# Tuning a minibinder against the helical face of HypA

The target, hydrogenase maturation factor HypA from unclassified Ignavibacteria: MHELSLAQEIISITEQYYSSDNNERVKSIKVKIGKLQNVLPDSLEFCFNALIQNSKMENAKMMIEHVPIKLECKNCGNISEQDGYLFACPKCGCSAITVISGNELTVSEIEFENVSNNKEVLN

The starting 89-residue minibinder: SPEQLALVVVNIEGARVVILLFKPGGEYYLFIVIKRKGSFEFKTFEFELDANKYTSKDVIRKGIKYLEENEDSEIAKRIIEILKELLKQ

Modelled complex:
């Protein structure tokens, strides 16, 4: 299942940014996902939430930023945003186009929080 | 939204094991995801069956059969026991 593999990849990327501090937890993860990835957001969140239980990412919130499909026309240079997968220039009708965005899978932001031991004994 | 049917999260011999049974659409899925302490990599087993022809317990039975035939680790034996417990529910 594509969404399970993506969730595993997001977790693996995030773990590469852990410090040696064992009191550190992940509060949120921002992910940029291109429309050409064909991700069902609810399925991705479902897989992610299942995989992070009882881990350092427990209760982390995944925030998905969708990246639109953008095309550059080789004939006229027009840059257009596409809703569907019809790849023709809307300005000149040319089919010679370059896909310039829409394939992203990027962890763009990780917010950490420290789980302090200051609740145990103060004073 | 995917329909969650079972979720089991356990630690077995220093590995974190997630067993997820769910139905995202027209198929039942059983995922078994194993992550050893200190590793960035997952070992994953995925089983699927057409929900129009099979039950959720059938995909559990498929998982048990595969693990019994292809895996000989102690973690796999413990996972099989958990899957058999799920069949009783």
């Amino acid at each position: 299942m594509h969404e399970l593999s993506l969730a595993q990849e997001i977790i693996s990327i995030t773990e590469q940014y852990y410090s040696s501090d064992n009191n550190e937890r992940v509060k949120s993860i921002k992910v940029k996902i291109g429309k050409l990835q064909n991700v069902l957001p609810d399925s991705l969140e479902f897989c992610f939430n299942a995989l992070i239980q009882n881990s350092k990412m427990e209760n982390a919130k995944m925030m998905i930023e969708h990246v639109p499909i953008k095309l550059e026309c080789k004939n006229c240079g027009n840059i257009s945003e596409q809703d569907g997968y019809l790849f023709a220039c809307p300005k000149c009708g040319c089919s010679a186009i370059t896909v310039i965005s829409g394939n992203e899978l990027t962890v763009s932001e990780i917010e950490f929080e420290n789980v302090s031991n200051n609740k145990e004994v103060l004073n | 939204s995917p329909e969650q049917l079972a979720l089991v999260v356990v630690n077995i011999e220093g590995a974190r094991v997630v067993i997820l049974l769910f139905k995202p659409g027209g198929e039942y899925y059983l995922f078994i995801v194993i992550k050893r302490k200190g590793s960035f990599e997952f070992k994953t087993f995925e089983f699927e069956l057409d929900a129009n022809k099979y039950t959720s317990k059938d995909v559990i039975r498929k998982g048990i059969k595969y693990l019994e035939e292809n895996e000989d680790s102690e973690i796999a034996k413990r996972i099989i026991e958990i899957l058999k417990e799920l069949l009783k529910q």

The binder laid its β-sheet across a mostly helical site. HypA offered hydrophobic side chains (M1, L4, I11, F46, A50, L51) alongside polar ones, including Q8, S12, E15, D42 and Q53. All structures and binding effects here are predictions and may be mistaken. Each design was built on, and compared with, the current lead, initially the starting sequence.

## 1. E46F

Predicted affinity decreased with E46F. The binder's glutamate had rested against target M1 and hydrogen-bonded to its backbone. Phenylalanine cannot make that bond, a plausible cost, though the mutant gave no reliable complex to inspect.

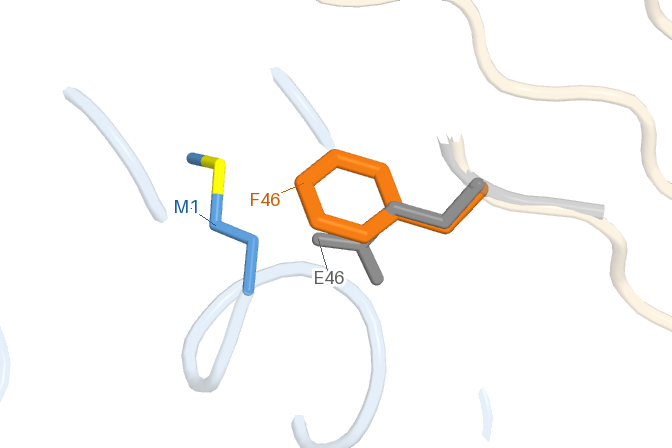
E46F beside target M1, with the old side chain gray, the new one orange and the target blue. Throughout, dashed lines are the polar contacts of just the one model drawn; the description keeps to bonds found in a majority of the models.

## 2. Q4W and K35Y

This pair was inferior by the score. Binder Q4 had contacted target F46, and binder K35 had formed a salt bridge with target E15. Losing that positive charge may have hurt, but the binding mode was uncertain and neither mutation was isolated.

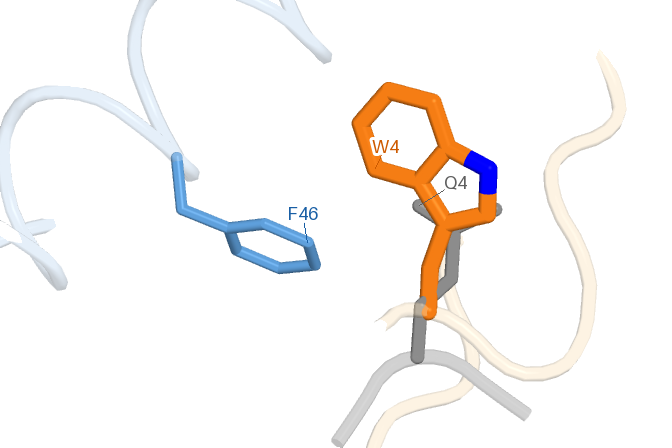
Q4W beside target F46.

## 3. L7Q and E46L

Together, L7Q and E46L sharply decreased predicted affinity. Binder L7 had only grazed target A50 and Q53, while leucine at 46 gave up the group that bonded to target M1. The new complex could not be modelled reliably, so the size of the drop went unexplained.

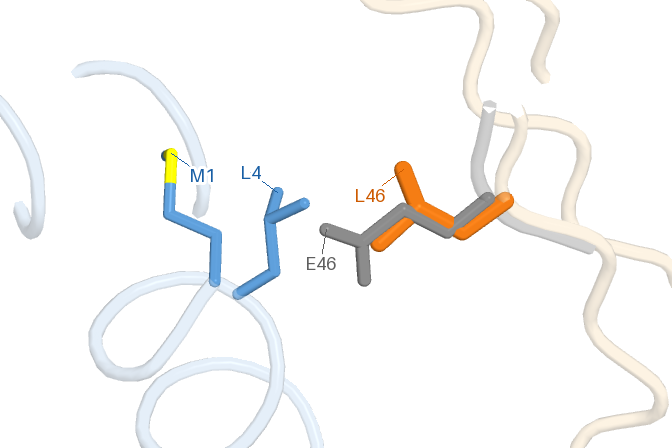
E46L near target M1 and L4.

## 4. R16Q and T44S

The score rated R16Q with T44S inferior. Binder R16 had hydrogen-bonded to the backbone of target L51 and Q53, and binder T44 to target Q8. Smaller polar replacements might hold those bonds less well, although no dependable structure emerged to check.

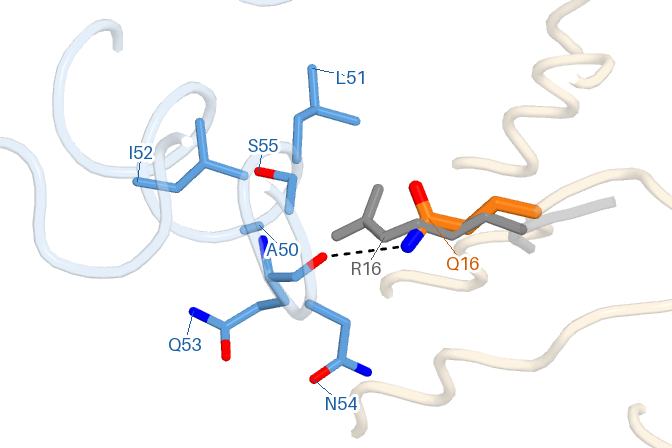
R16Q beside target residues A50 through S55.

## 5. Q4W and F42L

Combining Q4W with F42L decreased predicted affinity. Binder F42, in a loop, had lain against target Q8 and I11. Leucine may have covered them less well, or tryptophan may have crowded target F46; the binder's placement was too uncertain to tell.

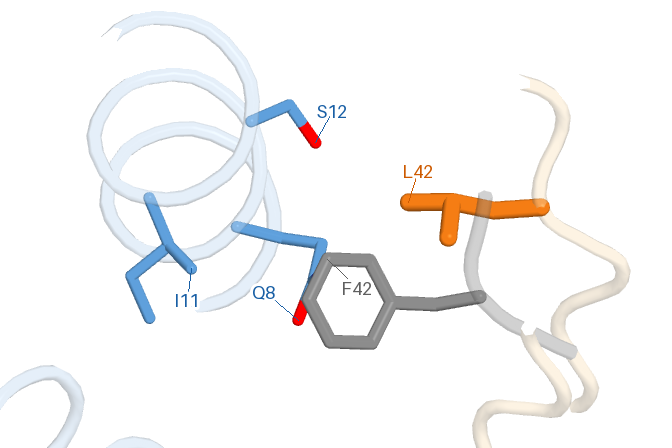
F42L near target Q8, I11 and S12.

## 6. F40W and F42M

These two loop mutations were inferior by the score. Binder F40 had leaned on target E15 and bonded through its backbone to target S12. Reshaping both phenylalanines possibly spoiled the fit along that helix, but the new contacts could not be established.

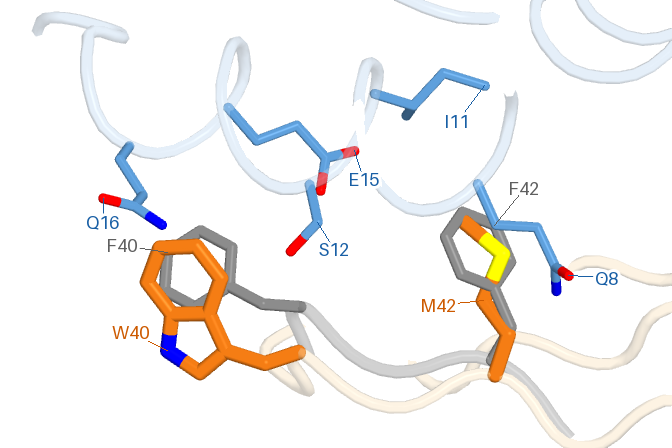
F40W and F42M with target Q8, I11, S12, E15 and Q16.

## 7. Q4F and E46L

Predicted affinity decreased for Q4F plus E46L. Both put hydrophobic groups where polar ones had met target F46 and M1, yet no convincing complex resulted. Every replacement of binder E46 had fared poorly, consistent with its hydrogen bond mattering.

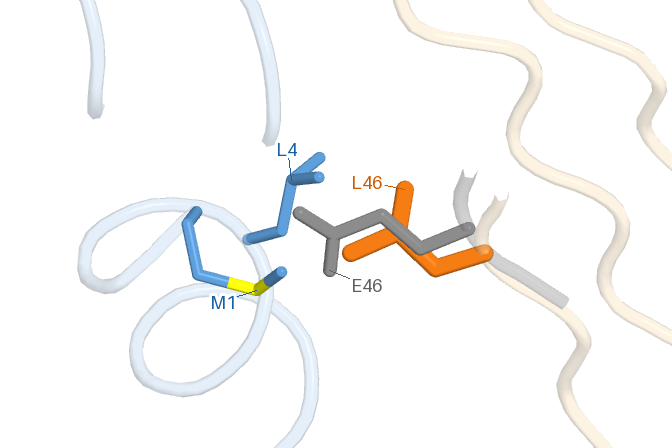
E46L beside target M1 and L4.

## 8. Q4E

Q4E increased predicted affinity, and this design became the current lead. Glutamate, on the binder's first strand, lay against target F46 just as glutamine had. The two are nearly the same shape, which points to the added charge, although the contacts did not explain the gain.

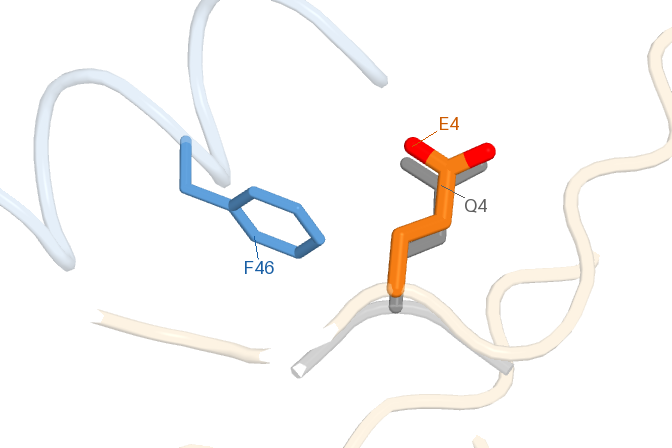
Q4E beside target F46.

## 9. P24L and L49Y

This pair was far superior by the score, and both mutations joined the current lead. On the binder's second strand, P24 had contacted target M1, whereas leucine only brushed target M1 and S43. Binder position 49 had no consistent target contact before or after.

Elsewhere, binder E46 shifted its packing from target M1 to L4, and binder V9 lost target N54. These changes hardly account for so large a gain. Leucine restores the backbone NH that proline lacks, and tyrosine suits β-strands, so a better-formed sheet is one possibility, but neither mutation can be credited alone.

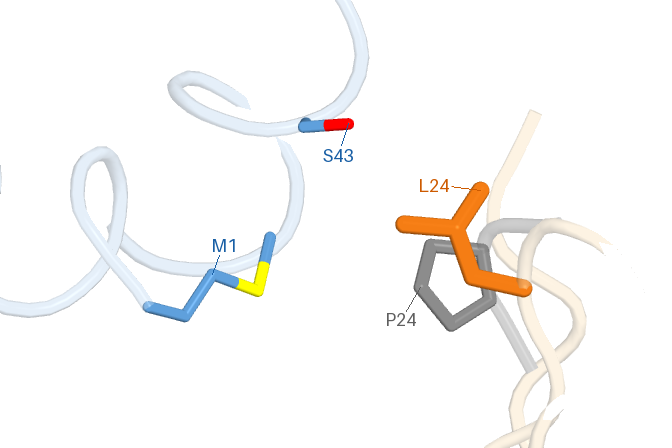
P24L near target M1 and S43.

## 10. P2T and K35R

With P2T and K35R, predicted affinity decreased. Binder P2 had nestled against target D42, S43 and F46, and threonine retained only the last. Arginine preserved the salt bridge to target E15, making the lost proline packing a reasonable, unproven suspect.

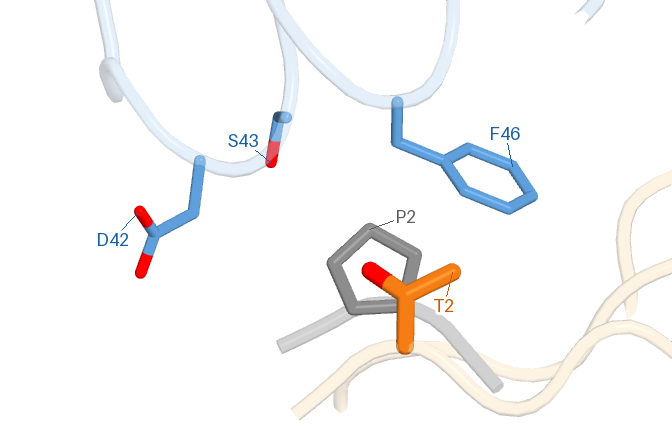
P2T with target D42, S43 and F46.

## 11. L24K and F42V

The design carrying L24K and F42V was inferior by the score. Lysine gained a hydrogen bond to target S43, but valine scarcely reached target Q8 and lost I11. Binder F40 also lost target S12 and E15, and binder V33 lost target L4. A loosened loop may have outweighed the new bond.

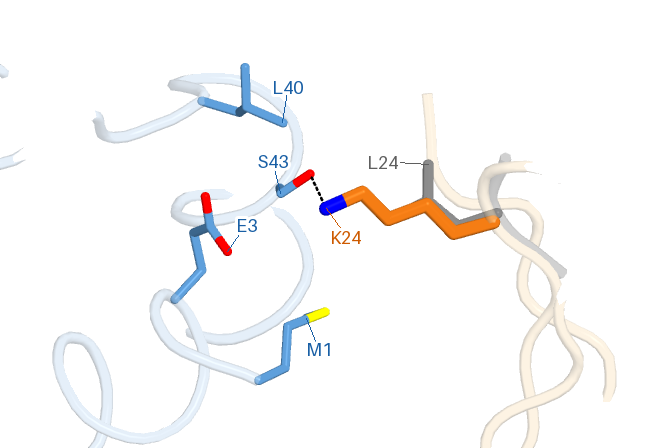
L24K among target M1, E3, L40 and S43.

## 12. S1Y and F42E

S1Y with F42E decreased predicted affinity. Tyrosine made fuller contact with target D42 than serine had, while glutamate traded packing on target Q8 and I11 for a hydrogen bond to Q8. Binder F40 and V33 lost the same contacts as in design 11, suggesting that the ring at 42 helped seat its neighbours.

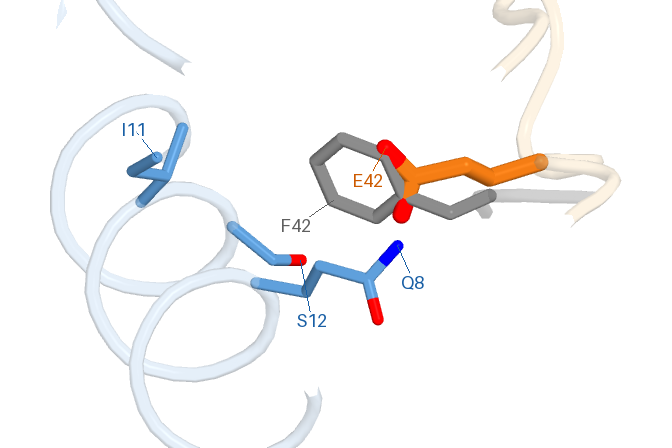
F42E near target Q8, I11 and S12.

## 13. K43E and A51V

K43E with A51V was superior by the score, and both were carried forward. Neither position, on the binder's fourth strand and a following loop, steadily touched HypA before or after. Binder V9 gained contact with target Q53 and N54, and binder R16 with N54, while binder V33 lost target L4. The benefit was presumably indirect, perhaps a small shift in how the sheet sat.

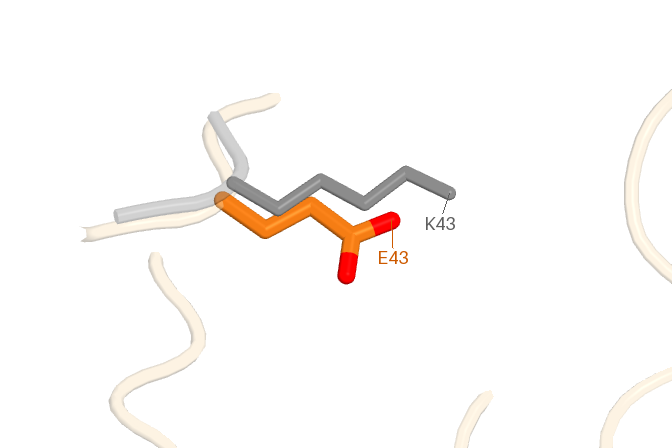
K43E, with no target residue close enough to draw.

## 14. P2Q and F42N

Predicted affinity decreased steeply with P2Q and F42N. Glutamine bonded to the backbone of target D42 and kept touching D42 and F46, but lost S43. Asparagine bonded to target Q8 in place of the ring's packing. Binder F40 again lost target S12 and E15, and binder R16 lost target N54. The new hydrogen bonds apparently could not repay these losses.

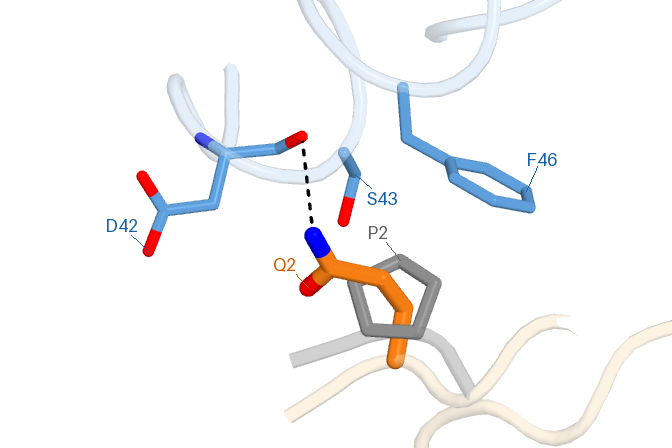
P2Q with target D42, S43 and F46.

## 15. F40Y

F40Y left predicted affinity essentially unchanged and was not kept. Like phenylalanine, tyrosine made a backbone hydrogen bond to target S12 and lay against target E15 and Q16, so its hydroxyl seemed to add little.

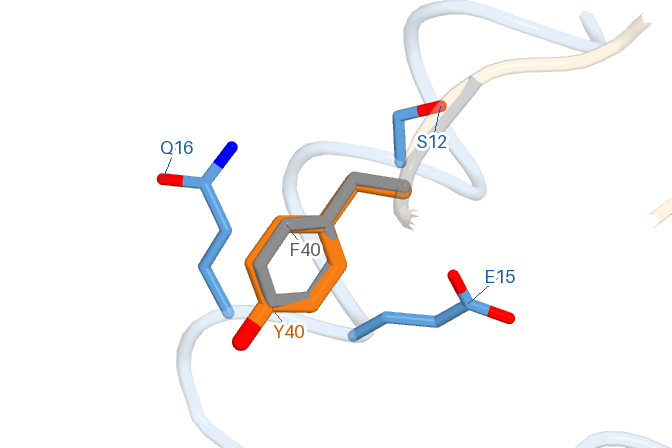
F40Y beside target S12, E15 and Q16.

## 16. F42M and T44N

By the score, this pair was far inferior. Methionine still contacted target Q8 and I11, and asparagine still bonded to Q8, so the contacts did not explain it. Methionine is more flexible than phenylalanine, and asparagine suits strands less well than threonine; either might have contributed.

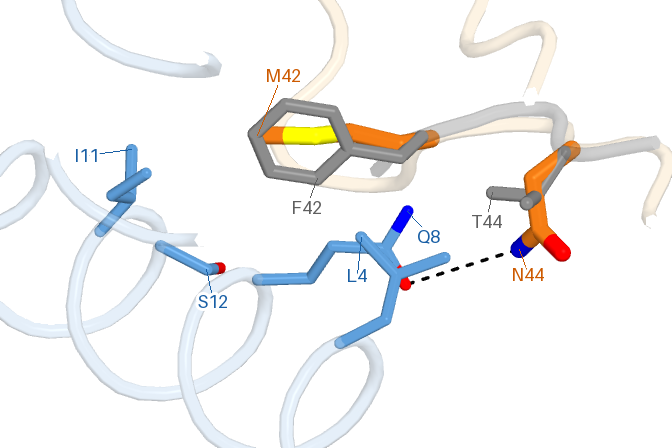
F42M and T44N with target L4, Q8, I11 and S12.

## 17. F42R

F42R alone decreased predicted affinity. Arginine kept contact with target Q8, lost I11 and formed a salt bridge with E15, while binder K35 lost its own bridge to that residue. Binder F40 lost its bond to target S12 and binder R16 its contact with target N54, although binder L7 gained target A50. The mutation seemingly sacrificed hydrophobic packing merely to swap one salt bridge for another.

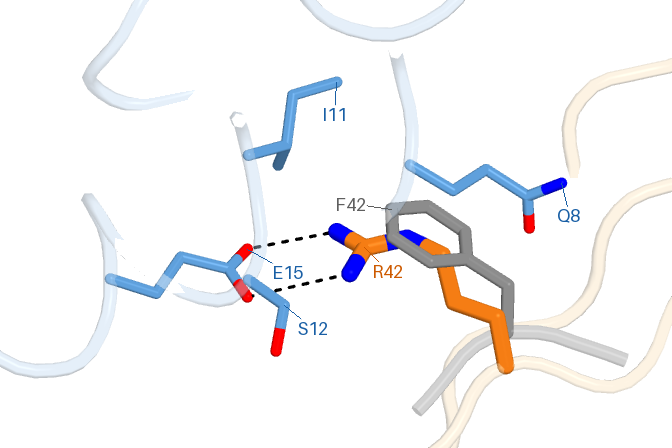
F42R among target Q8, I11, S12 and E15.

## What HypA wants from a binder

Design 13 was the best overall, carrying Q4E, P24L, K43E, L49Y and A51V, with predicted affinity far above the start.

Its sequence: SPEELALVVVNIEGARVVILLFKLGGEYYLFIVIKRKGSFEFETFEFEYDVNKYTSKDVIRKGIKYLEENEDSEIAKRIIEILKELLKQ

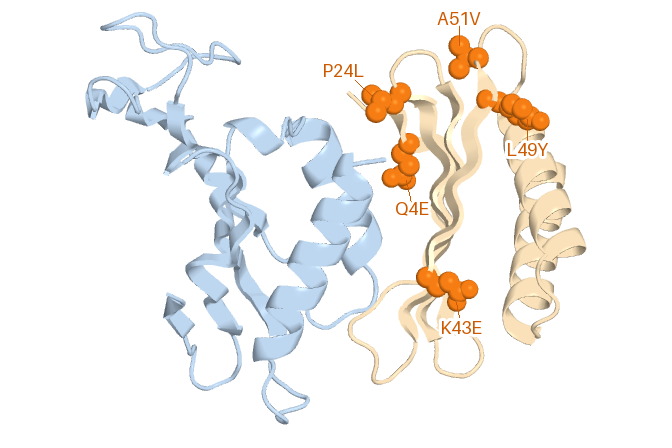
The final complex, with HypA pale blue, the binder pale orange and side chains that differ from the start as orange spheres.

The predictions favored a hydrophobic sheet face, with binder V18, L20, F22, F31 and V33 covering target M1, L4, F46, A50 and L51, although these binder positions were never varied. Beside it, they favored phenylalanine at binder 42 against target Q8 and I11, and phenylalanine or tyrosine at binder 40 against target E15 and Q16.

Around that core, the best model kept polar partners: binder R16 for the backbone of target L51 and Q53, K35 for target E15, T44 for target Q8, and E46 for the backbone of target M1. Binder P2 and E4 both met target F46, with glutamate preferred over glutamine at 4.

The predictions argued against replacing binder F42, putting hydrophobic residues at binder 46 or aromatics at 4, and trading packing for hydrogen bonds, though much of that evidence came from paired mutations. They favored preserving the central contacts while adjusting positions at the rim and outside the interface.